Nanobody design against a signal-transducing adaptor protein 1-like target

A helix that mixes greasy and polar side chains poses a chemical problem for a binder, which has to cover the hydrophobic surface without stranding polar groups away from water. The site on this target, a signal-transducing adaptor protein 1-like sequence from cartilaginous fishes (Chondrichthyes), was such a helix, flanked by a strand and a polar loop. Every structure and binding effect described here was computed, and none was measured.

Target sequence: MTANRTKLRQIFKKREMITSLPLYYEGFLWKKGALDKSFQRYWSELRGCVIFFYSDEKDGMYTEKLNLQSLVPLDDNGRESRSVLFTLQLEQEEIQLKAESTETKIEWQGYIAVVSQV

Starting nanobody: QVQLVESGGGPVEAGGSLRLSCAASGRTDNIYFMAWFRQAPGKEREFLSVLNWRSGSTSIADSVKGRFTMSRDPAKITVYLQMNGLKPEDTAVYYCAAFEEVSRPGSGDVLVMDDWGQGTQVTVSS

This is the structural model for those sequences.
Amino acid sequence: MTANRTKLRQIFKKREMITSLPLYYEGFLWKKGALDKSFQRYWSELRGCVIFFYSDEKDGMYTEKLNLQSLVPLDDNGRESRSVLFTLQLEQEEIQLKAESTETKIEWQGYIAVVSQV
Amino acid sequence: QVQLVESGGGPVEAGGSLRLSCAASGRTDNIYFMAWFRQAPGKEREFLSVLNWRSGSTSIADSVKGRFTMSRDPAKITVYLQMNGLKPEDTAVYYCAAFEEVSRPGSGDVLVMDDWGQGTQVTVSS
């Protein structure tokens, strides 16, 4: 029981630290990374220069994160605007994402572009 | 094709305040975001704040949270950066940027185009 209480306390402290970061945008994203066979849905939060992906909304710990400082510029990633699909290129990995709508896709892409201008 | 002009920079003593302005002109109808950045000598450009023109929402970077505030005047197509409690480490050139939604034939809206101002110098003396 002591190990369980210590693990829960560490989770609460880490979650509190993350949620104290400025939140720029949030919503569902369906993500397919290089090692994934299909899209998986995540509650997603863009904070600082990182997107945090949560598969279990109630436990409050992210399962994956993307550091947007690792992005490589894409030349022509917006050519299918009727699709909710967009792509993030990291140095060695391509991440495919689907937004909830074409409107939220523009919001995601805009906040990502703004926060990653370094 | 948006032109951005920053103003309001200058020398200020530590603990002081400044308000920067950025006026947008030209084809402003498609502006989606406006943002503030800064670049100190020998350092990389730092994101400070962003305003979503469609929703009016603002967000501020953690490094200046509580001291800097972003706002707008929609009638003048202008954004502001209110800087309080200024420190010598805030010395930098401050830049305004606009991100635009551009329609492509047959494909719909695309968020591209980042237009930048020339920057305004802020110098905070101790």
């Amino acid at each position: 029981m002591t190990a369980n209480r210590t693990k829960l306390r560490q989770i609460f402290k880490k979650r509190e630290m993350i949620t104290s970061l400025p939140l720029y945008y949030e919503g569902f994203l369906w993500k397919k990374g290089a090692l994934d066979k299909s899209f998986q849905r995540y509650w997603s939060e863009l904070r600082g220069c990182v997107i945090f992906f949560y598969s279990d909304e109630k436990d409050g710990m992210y399962t994956e994160k993307l550091n947007l400082q690792s992005l490589v510029p894409l030349d022509d990633n917006g050519r299918e605007s009727r699709s909710v699909l967009f792509t993030l290129q990291l140095e060695q990995e391509e991440i495919q994402l689907k937004a909830e709508s074409t409107e939220t896709k523009i919001e995601w892409q805009g906040y990502i572009a703004v926060v990653s201008q370094v | 094709q948006v032109q951005l002009v920053e103003s309001g920079g200058g020398p200020v003593e530590a603990g002081g305040s400044l308000r920067l302005s950025c006026a947008a002109s030209g084809r402003t109808d498609n502006i989606y975001f406006m943002a503030w950045f800064r670049q100190a000598p020998g350092k990389e450009r730092e994101f400070l704040s962003v305003l979503n023109w469609r929703s009016g929402s603002t967000s501020i970077a953690d490094s200046v949270k509580g001291r800097f505030t972003m706002s707008r005047d929609p009638a003048k197509i202008t954004v502001y950066l209110q800087m309080n409690g200024l420190k010598p480490e805030d010395t930098a050139v401050y830049y305004c940027a606009a991100f635009e939604e551009v329609s492509r034939p047959g494909s719909g809206d695309v968020l591209v185009m980042d237009d930048w101002g020339q920057g305004t110098q802020v110098t905070v003396s101790s």

Residues are numbered sequentially along each chain, without an antibody numbering scheme. In the starting model, binder residues Y32, F33, V50, N52, F99 and L111 covered the target helix from I106 to V114. The nanobody's framework reached target P22, Y24, V115 and Q117, while CDR3 also met the target stretch from D76 to S81. Each design was made from the best so far, called the incumbent, and compared with it.

The first design combined Y32V in CDR1 with V110T in CDR3, and in simulations it bound about as favorably as the incumbent. Binder Y32 had rested against target I106 and E107 and hydrogen-bonded to the glutamate, whereas valine kept only I106. T110 made glancing contacts, as V110 had. Elsewhere, binder F33, E101 and V112 gained contacts while F47 and L111 lost some, which may have offset the missing bond. The starting design remained the incumbent.

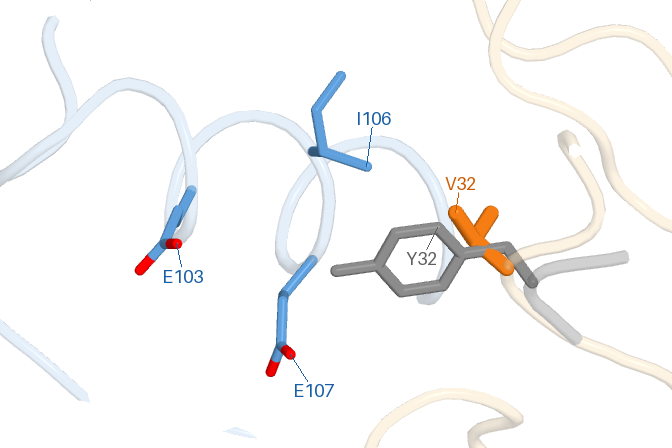
Y32V beside target E103, I106 and E107, with the old side chain gray, the new one orange and target residues blue. The close-ups each come from a single predicted structure, whose polar contacts are dashed; the discussion ignores those that don't recur across predictions.

With D109E in CDR3, the interface was predicted to bind far worse. The aspartate had only grazed target S81 and I106, yet the glutamate variant could not be placed reliably on the target. Such light contacts did not explain the loss. Since the charge was unchanged, the shorter side chain may have helped shape the loop. D109 was kept.

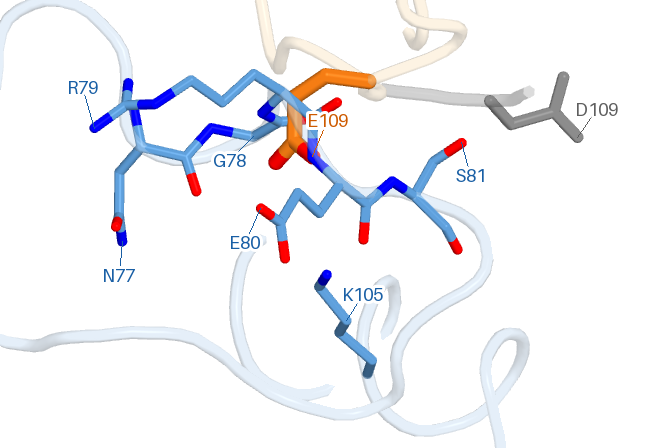
D109E overlaid on the incumbent's pose, with target N77 to S81 and K105.

Given the CDR3 replacement R104Y, the binder was expected to hold the target about as strongly as before. The arginine had formed a salt bridge with target D76, and the tyrosine found no lasting partner. An ion pair at the edge of an interface competes with water, which may be why this one appeared to be worth little. The incumbent stood.

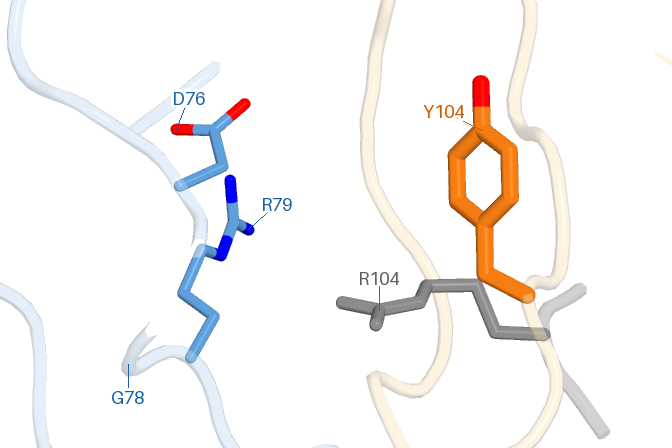
R104Y with target D76, G78 and R79.

In silico, S107F in CDR3 raised affinity for the target. The serine had hydrogen-bonded to target S81 through the backbone. Phenylalanine preserved that bond and also lay against target G78. Glycine leaves the main chain exposed to a flat ring, so the added surface was a plausible source of the gain. This design became the incumbent.

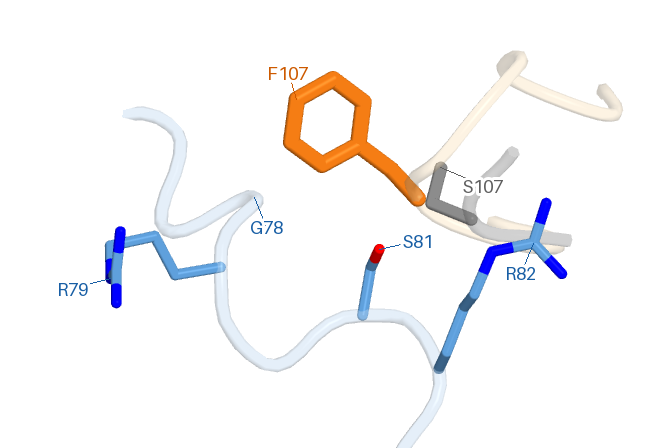
S107F with target G78, R79, S81 and R82.

For D114Y, near the end of CDR3, predicted affinity declined steeply. The aspartate had no persistent contact with the target, and the tyrosine variant yielded no trustworthy binding pose. The contacts offered no explanation, though an effect on the conformation of CDR3 was possible. The replacement was dropped.

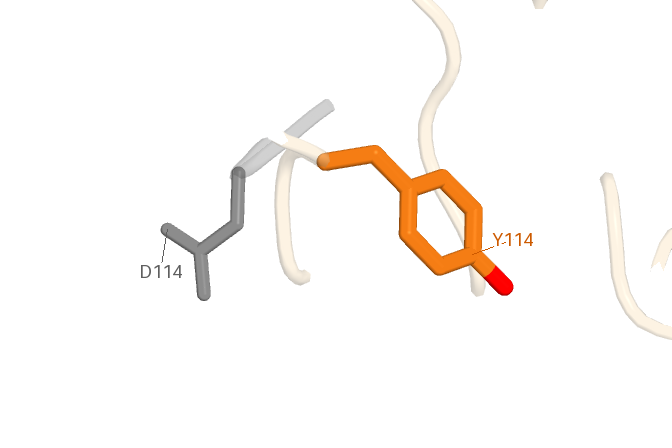
D114Y overlaid on the incumbent's pose, with no target residue near enough to draw.

The design carrying E101V in CDR3 was computed to bind more strongly than the incumbent. The glutamate had not engaged the target consistently, and valine just brushed target I106. With so little new contact, the benefit may have come from removing a long, charged side chain near a helix bearing the acidic target residues E103 and E107. E101V joined S107F in the incumbent.

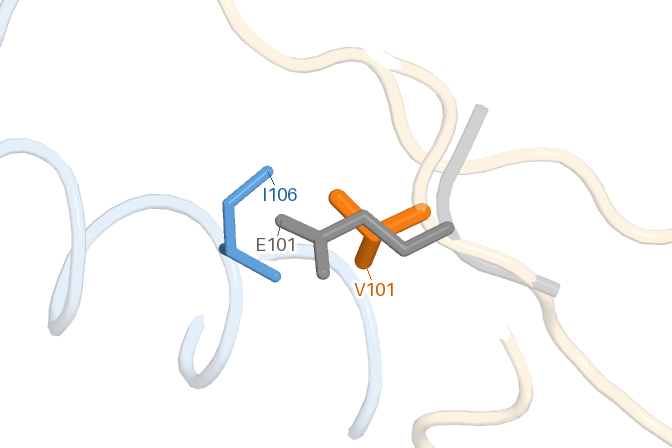
E101V with target I106.

In simulations of the complex, the CDR1 variant F33Y bound far less favorably. Binder F33 had covered target G110 and Y111 in the middle of the helix, and with tyrosine the model no longer settled on a dependable pose. The only addition was a hydroxyl, which suggested a snug, nonpolar site with no room or partner for it. F33 stayed.

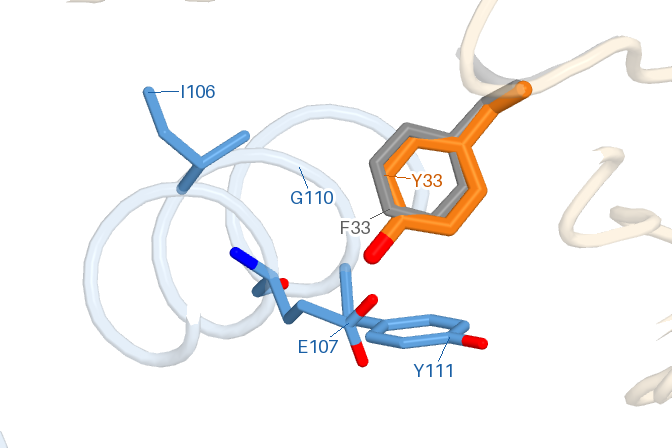
F33Y overlaid on the incumbent's pose, with target I106, E107, G110 and Y111.

With F99L and E100R together in CDR3, the modelled interface bound better. Binder F99 had by then been leaning only on target V114, while leucine reached both V114 and G110. Neither glutamate nor arginine at position 100 held a contact. Binder F33 gained contact with target E107, and binder F107 lost its backbone bond to target S81. Leucine may have fitted the helix more closely, or the charge reversal may have suited its acidic residues, but neither replacement was tested alone. Both were carried forward.

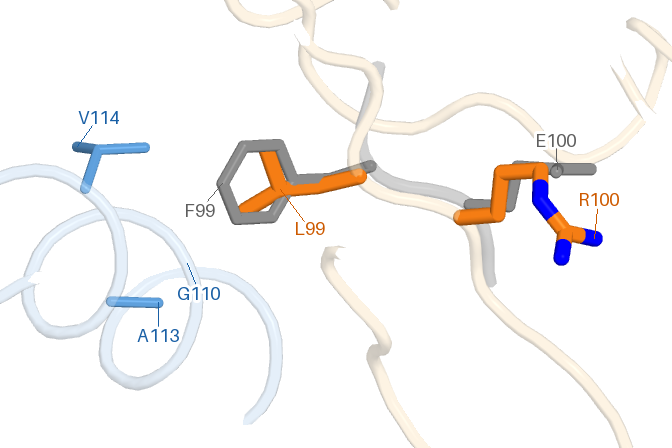
F99L and E100R with target G110, A113 and V114.

With the CDR3 replacement L111Y, the binder was predicted to hold the target less strongly. The leucine had sat against target I106 and Q109. Tyrosine kept both, added G110 and hydrogen-bonded to the backbone of I106, while binder F107 picked up target R79. However, binder F37 and L99 both lost target V114, and binder F33 lost target E107. The larger ring seemed to gain its local contacts at the expense of the fit along the helix, and leucine was retained.

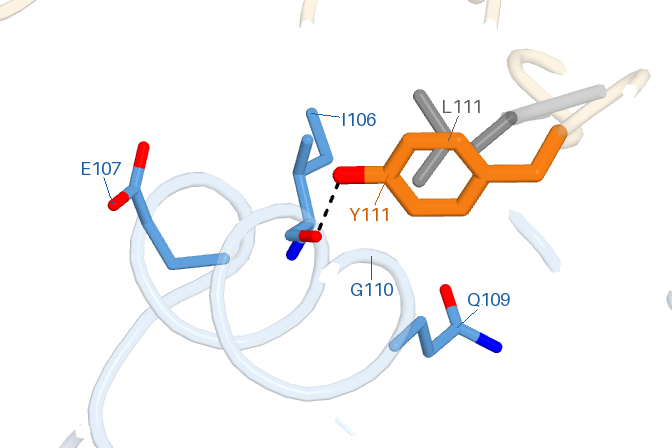
Binder L111Y with target I106, E107, Q109 and G110.

V101T in CDR3 left computed affinity essentially unaltered. Threonine skimmed target I106 just as valine had. The two are similar in shape and both uncharged, which fitted the idea that this position benefited more from losing glutamate than from gaining a hydrophobic contact. The incumbent kept valine.

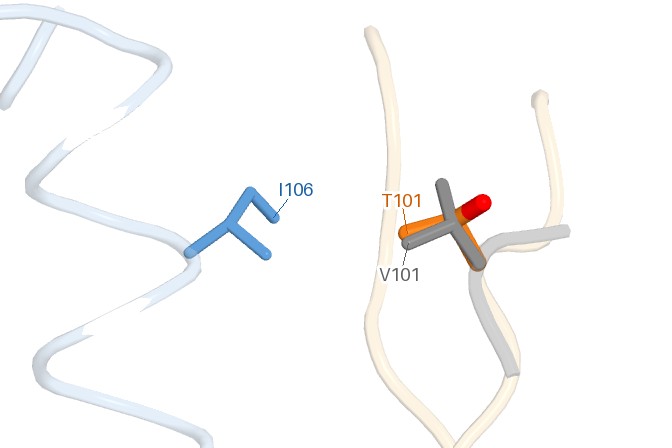
V101T with target I106.

For G106Q in CDR3, predicted affinity held steady. The glycine had been in faint contact with target R82, and glutamine made an equally faint one with S81. The position apparently had room for a side chain but offered this one little to grip. The replacement was not adopted.

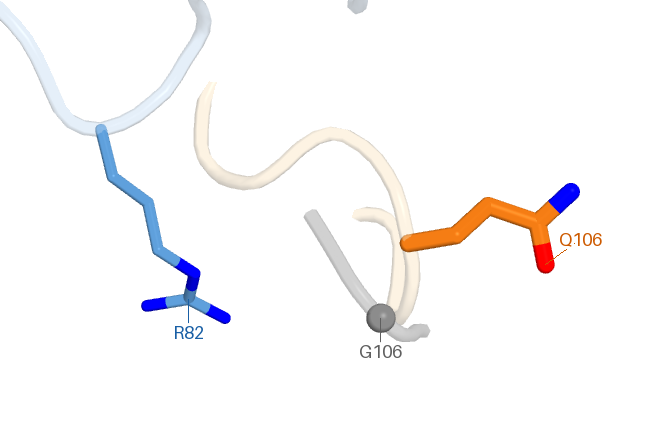
G106Q with target R82.

The CDR1 design F33S was computed to bind far more weakly than the incumbent. The phenylalanine now spanned target E107, G110 and Y111, and the serine variant had no well-defined position on the target. Serine removed the ring, whereas tyrosine had enlarged it, and both introduced a hydroxyl. Together they implied a need for a nonpolar side chain of about phenylalanine's size, so F33 again stayed.

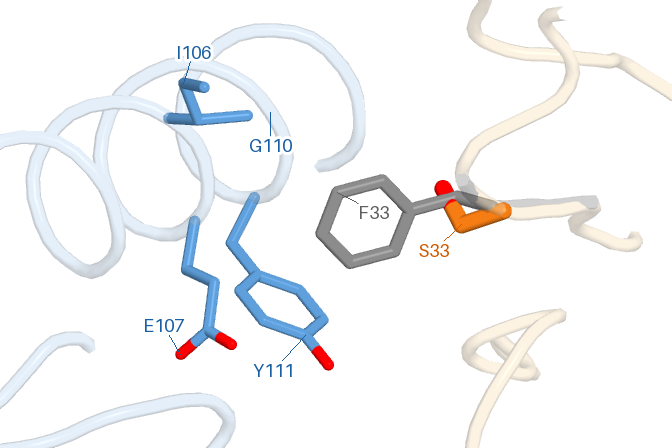
F33S overlaid on the incumbent's pose, with target I106, E107, G110 and Y111.

Y32L in CDR1 was paired with V50L in CDR2, and in simulations this design bound far less favorably. L32 gave up the tyrosine's contact and hydrogen bond with target E107 and scarcely reached I106. L50 still met target Y111 and V114, as valine had, but the whole pose shifted. Binder F33 moved from target Y111 toward I106, and framework R45 lost its hydrogen bonds to target Q117. New contacts from binder F37 to target V118 and from binder S59 to target Y111 did not make up for this. Because the design containing Y32V had tolerated losing the E107 bond, crowding by L50 was the likelier cause, although no variant isolated it. Neither replacement was kept.

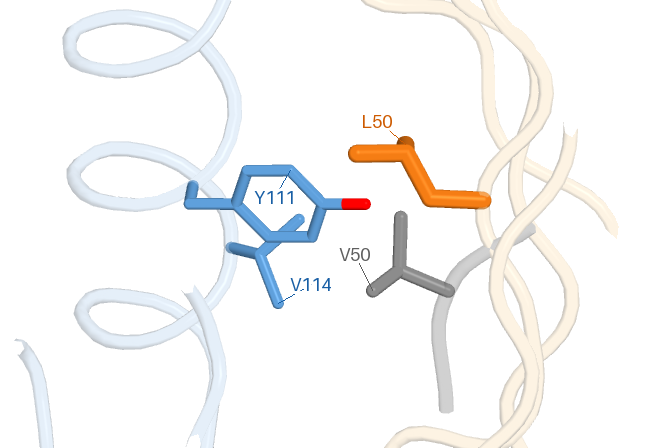
V50L with target Y111 and V114.

With G108P in CDR3, the predicted interface bound no differently to speak of. Glycine had lightly touched target S81 and R82, and proline lightly touched E80 instead. Proline restricts the backbone sharply, so the flexibility of glycine seemed unnecessary here. The incumbent was unchanged.

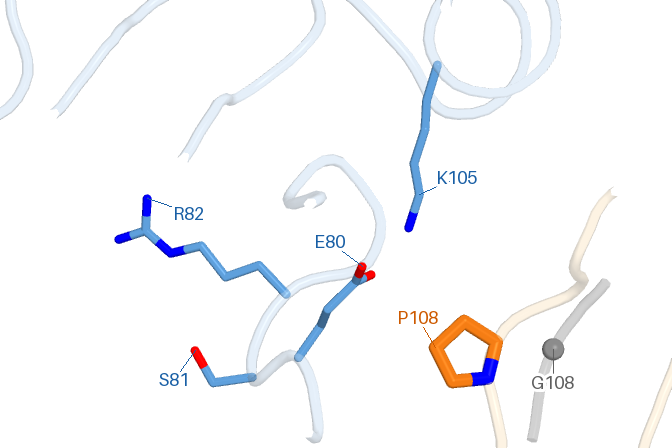
G108P with target E80, S81, R82 and K105.

Given F107H in CDR3, the binder was expected to bind about as strongly. Phenylalanine had rested on target G78 and S81, while histidine made looser contacts along G78 to S81. Both offer a flat ring, which may have mattered more beside this polar loop than hydrophobicity or tight contact. Phenylalanine was kept.

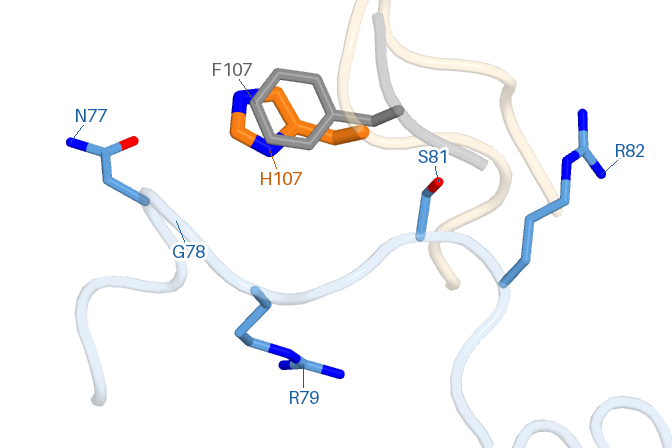
F107H with target N77, G78, R79, S81 and R82.

In silico, G106S together with G108T in CDR3 did not appreciably alter affinity. S106 traded a marginal contact with target R82 for one with S81. T108 went further than the glycine it replaced, settling against target S83 and hydrogen-bonding to target K105, but binder L111 lost target Q109. The gains and the loss may have cancelled, or the new bond may have been too exposed to count. The pair was not carried forward.

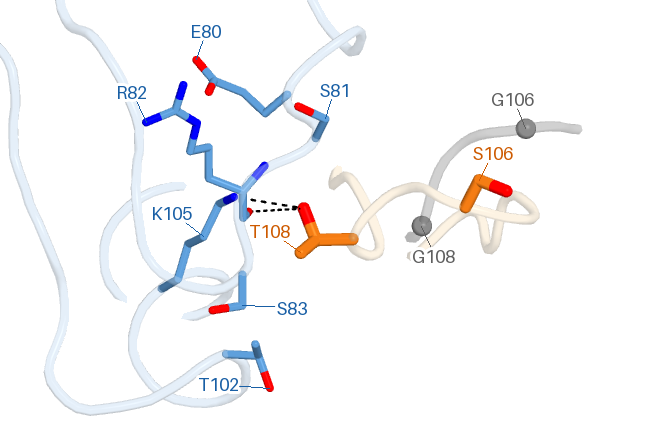
G108T and G106S with target E80 to S83, T102 and K105.

The best design overall was therefore the incumbent carrying F99L, E100R, E101V and S107F, all in CDR3. It was predicted to bind far better than the start, and its interface was modelled with confidence.

Final nanobody: QVQLVESGGGPVEAGGSLRLSCAASGRTDNIYFMAWFRQAPGKEREFLSVLNWRSGSTSIADSVKGRFTMSRDPAKITVYLQMNGLKPEDTAVYYCAALRVVSRPGFGDVLVMDDWGQGTQVTVSS

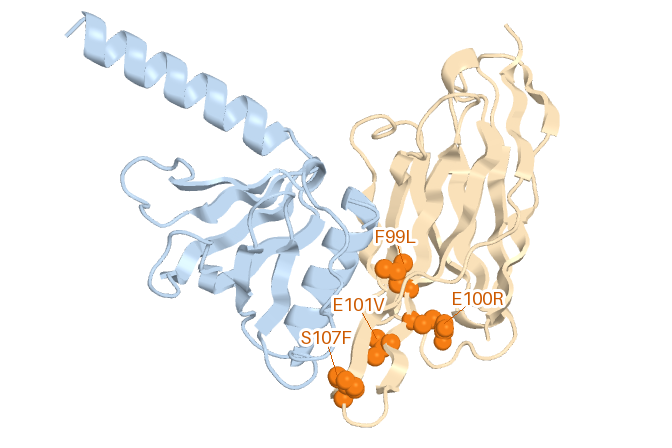
The whole final complex, with the target pale blue, the binder pale orange and side chains that differ from the start as orange spheres.

The predictions favored a close, largely nonpolar fit to the target helix. On the binder, that meant phenylalanine at 33 over target G110 and Y111, leucine at 111 against target I106 and Q109, and probably a small valine at 50 against target Y111 and V114. Leucine at 99, over target G110 and V114, was favored in combination with arginine at 100. A small, uncharged side chain suited position 101, and a flat ring suited 107 beside the target's G78 loop. The final model also relied on contacts that were never tested alone: binder Y32 and N52 bonded to target E107, binder F37 and R45 met target Q117, and binder F47, S59 and D62 covered target P22, Y24 and V115.

The predictions argued against tyrosine or serine at binder position 33, tyrosine at 111, and Y32L combined with V50L. They also favored leaving binder D109 and D114 alone, despite their slight or absent contacts. Binder positions 104, 106 and 108 tolerated the replacements tried, but none of those brought a predicted gain.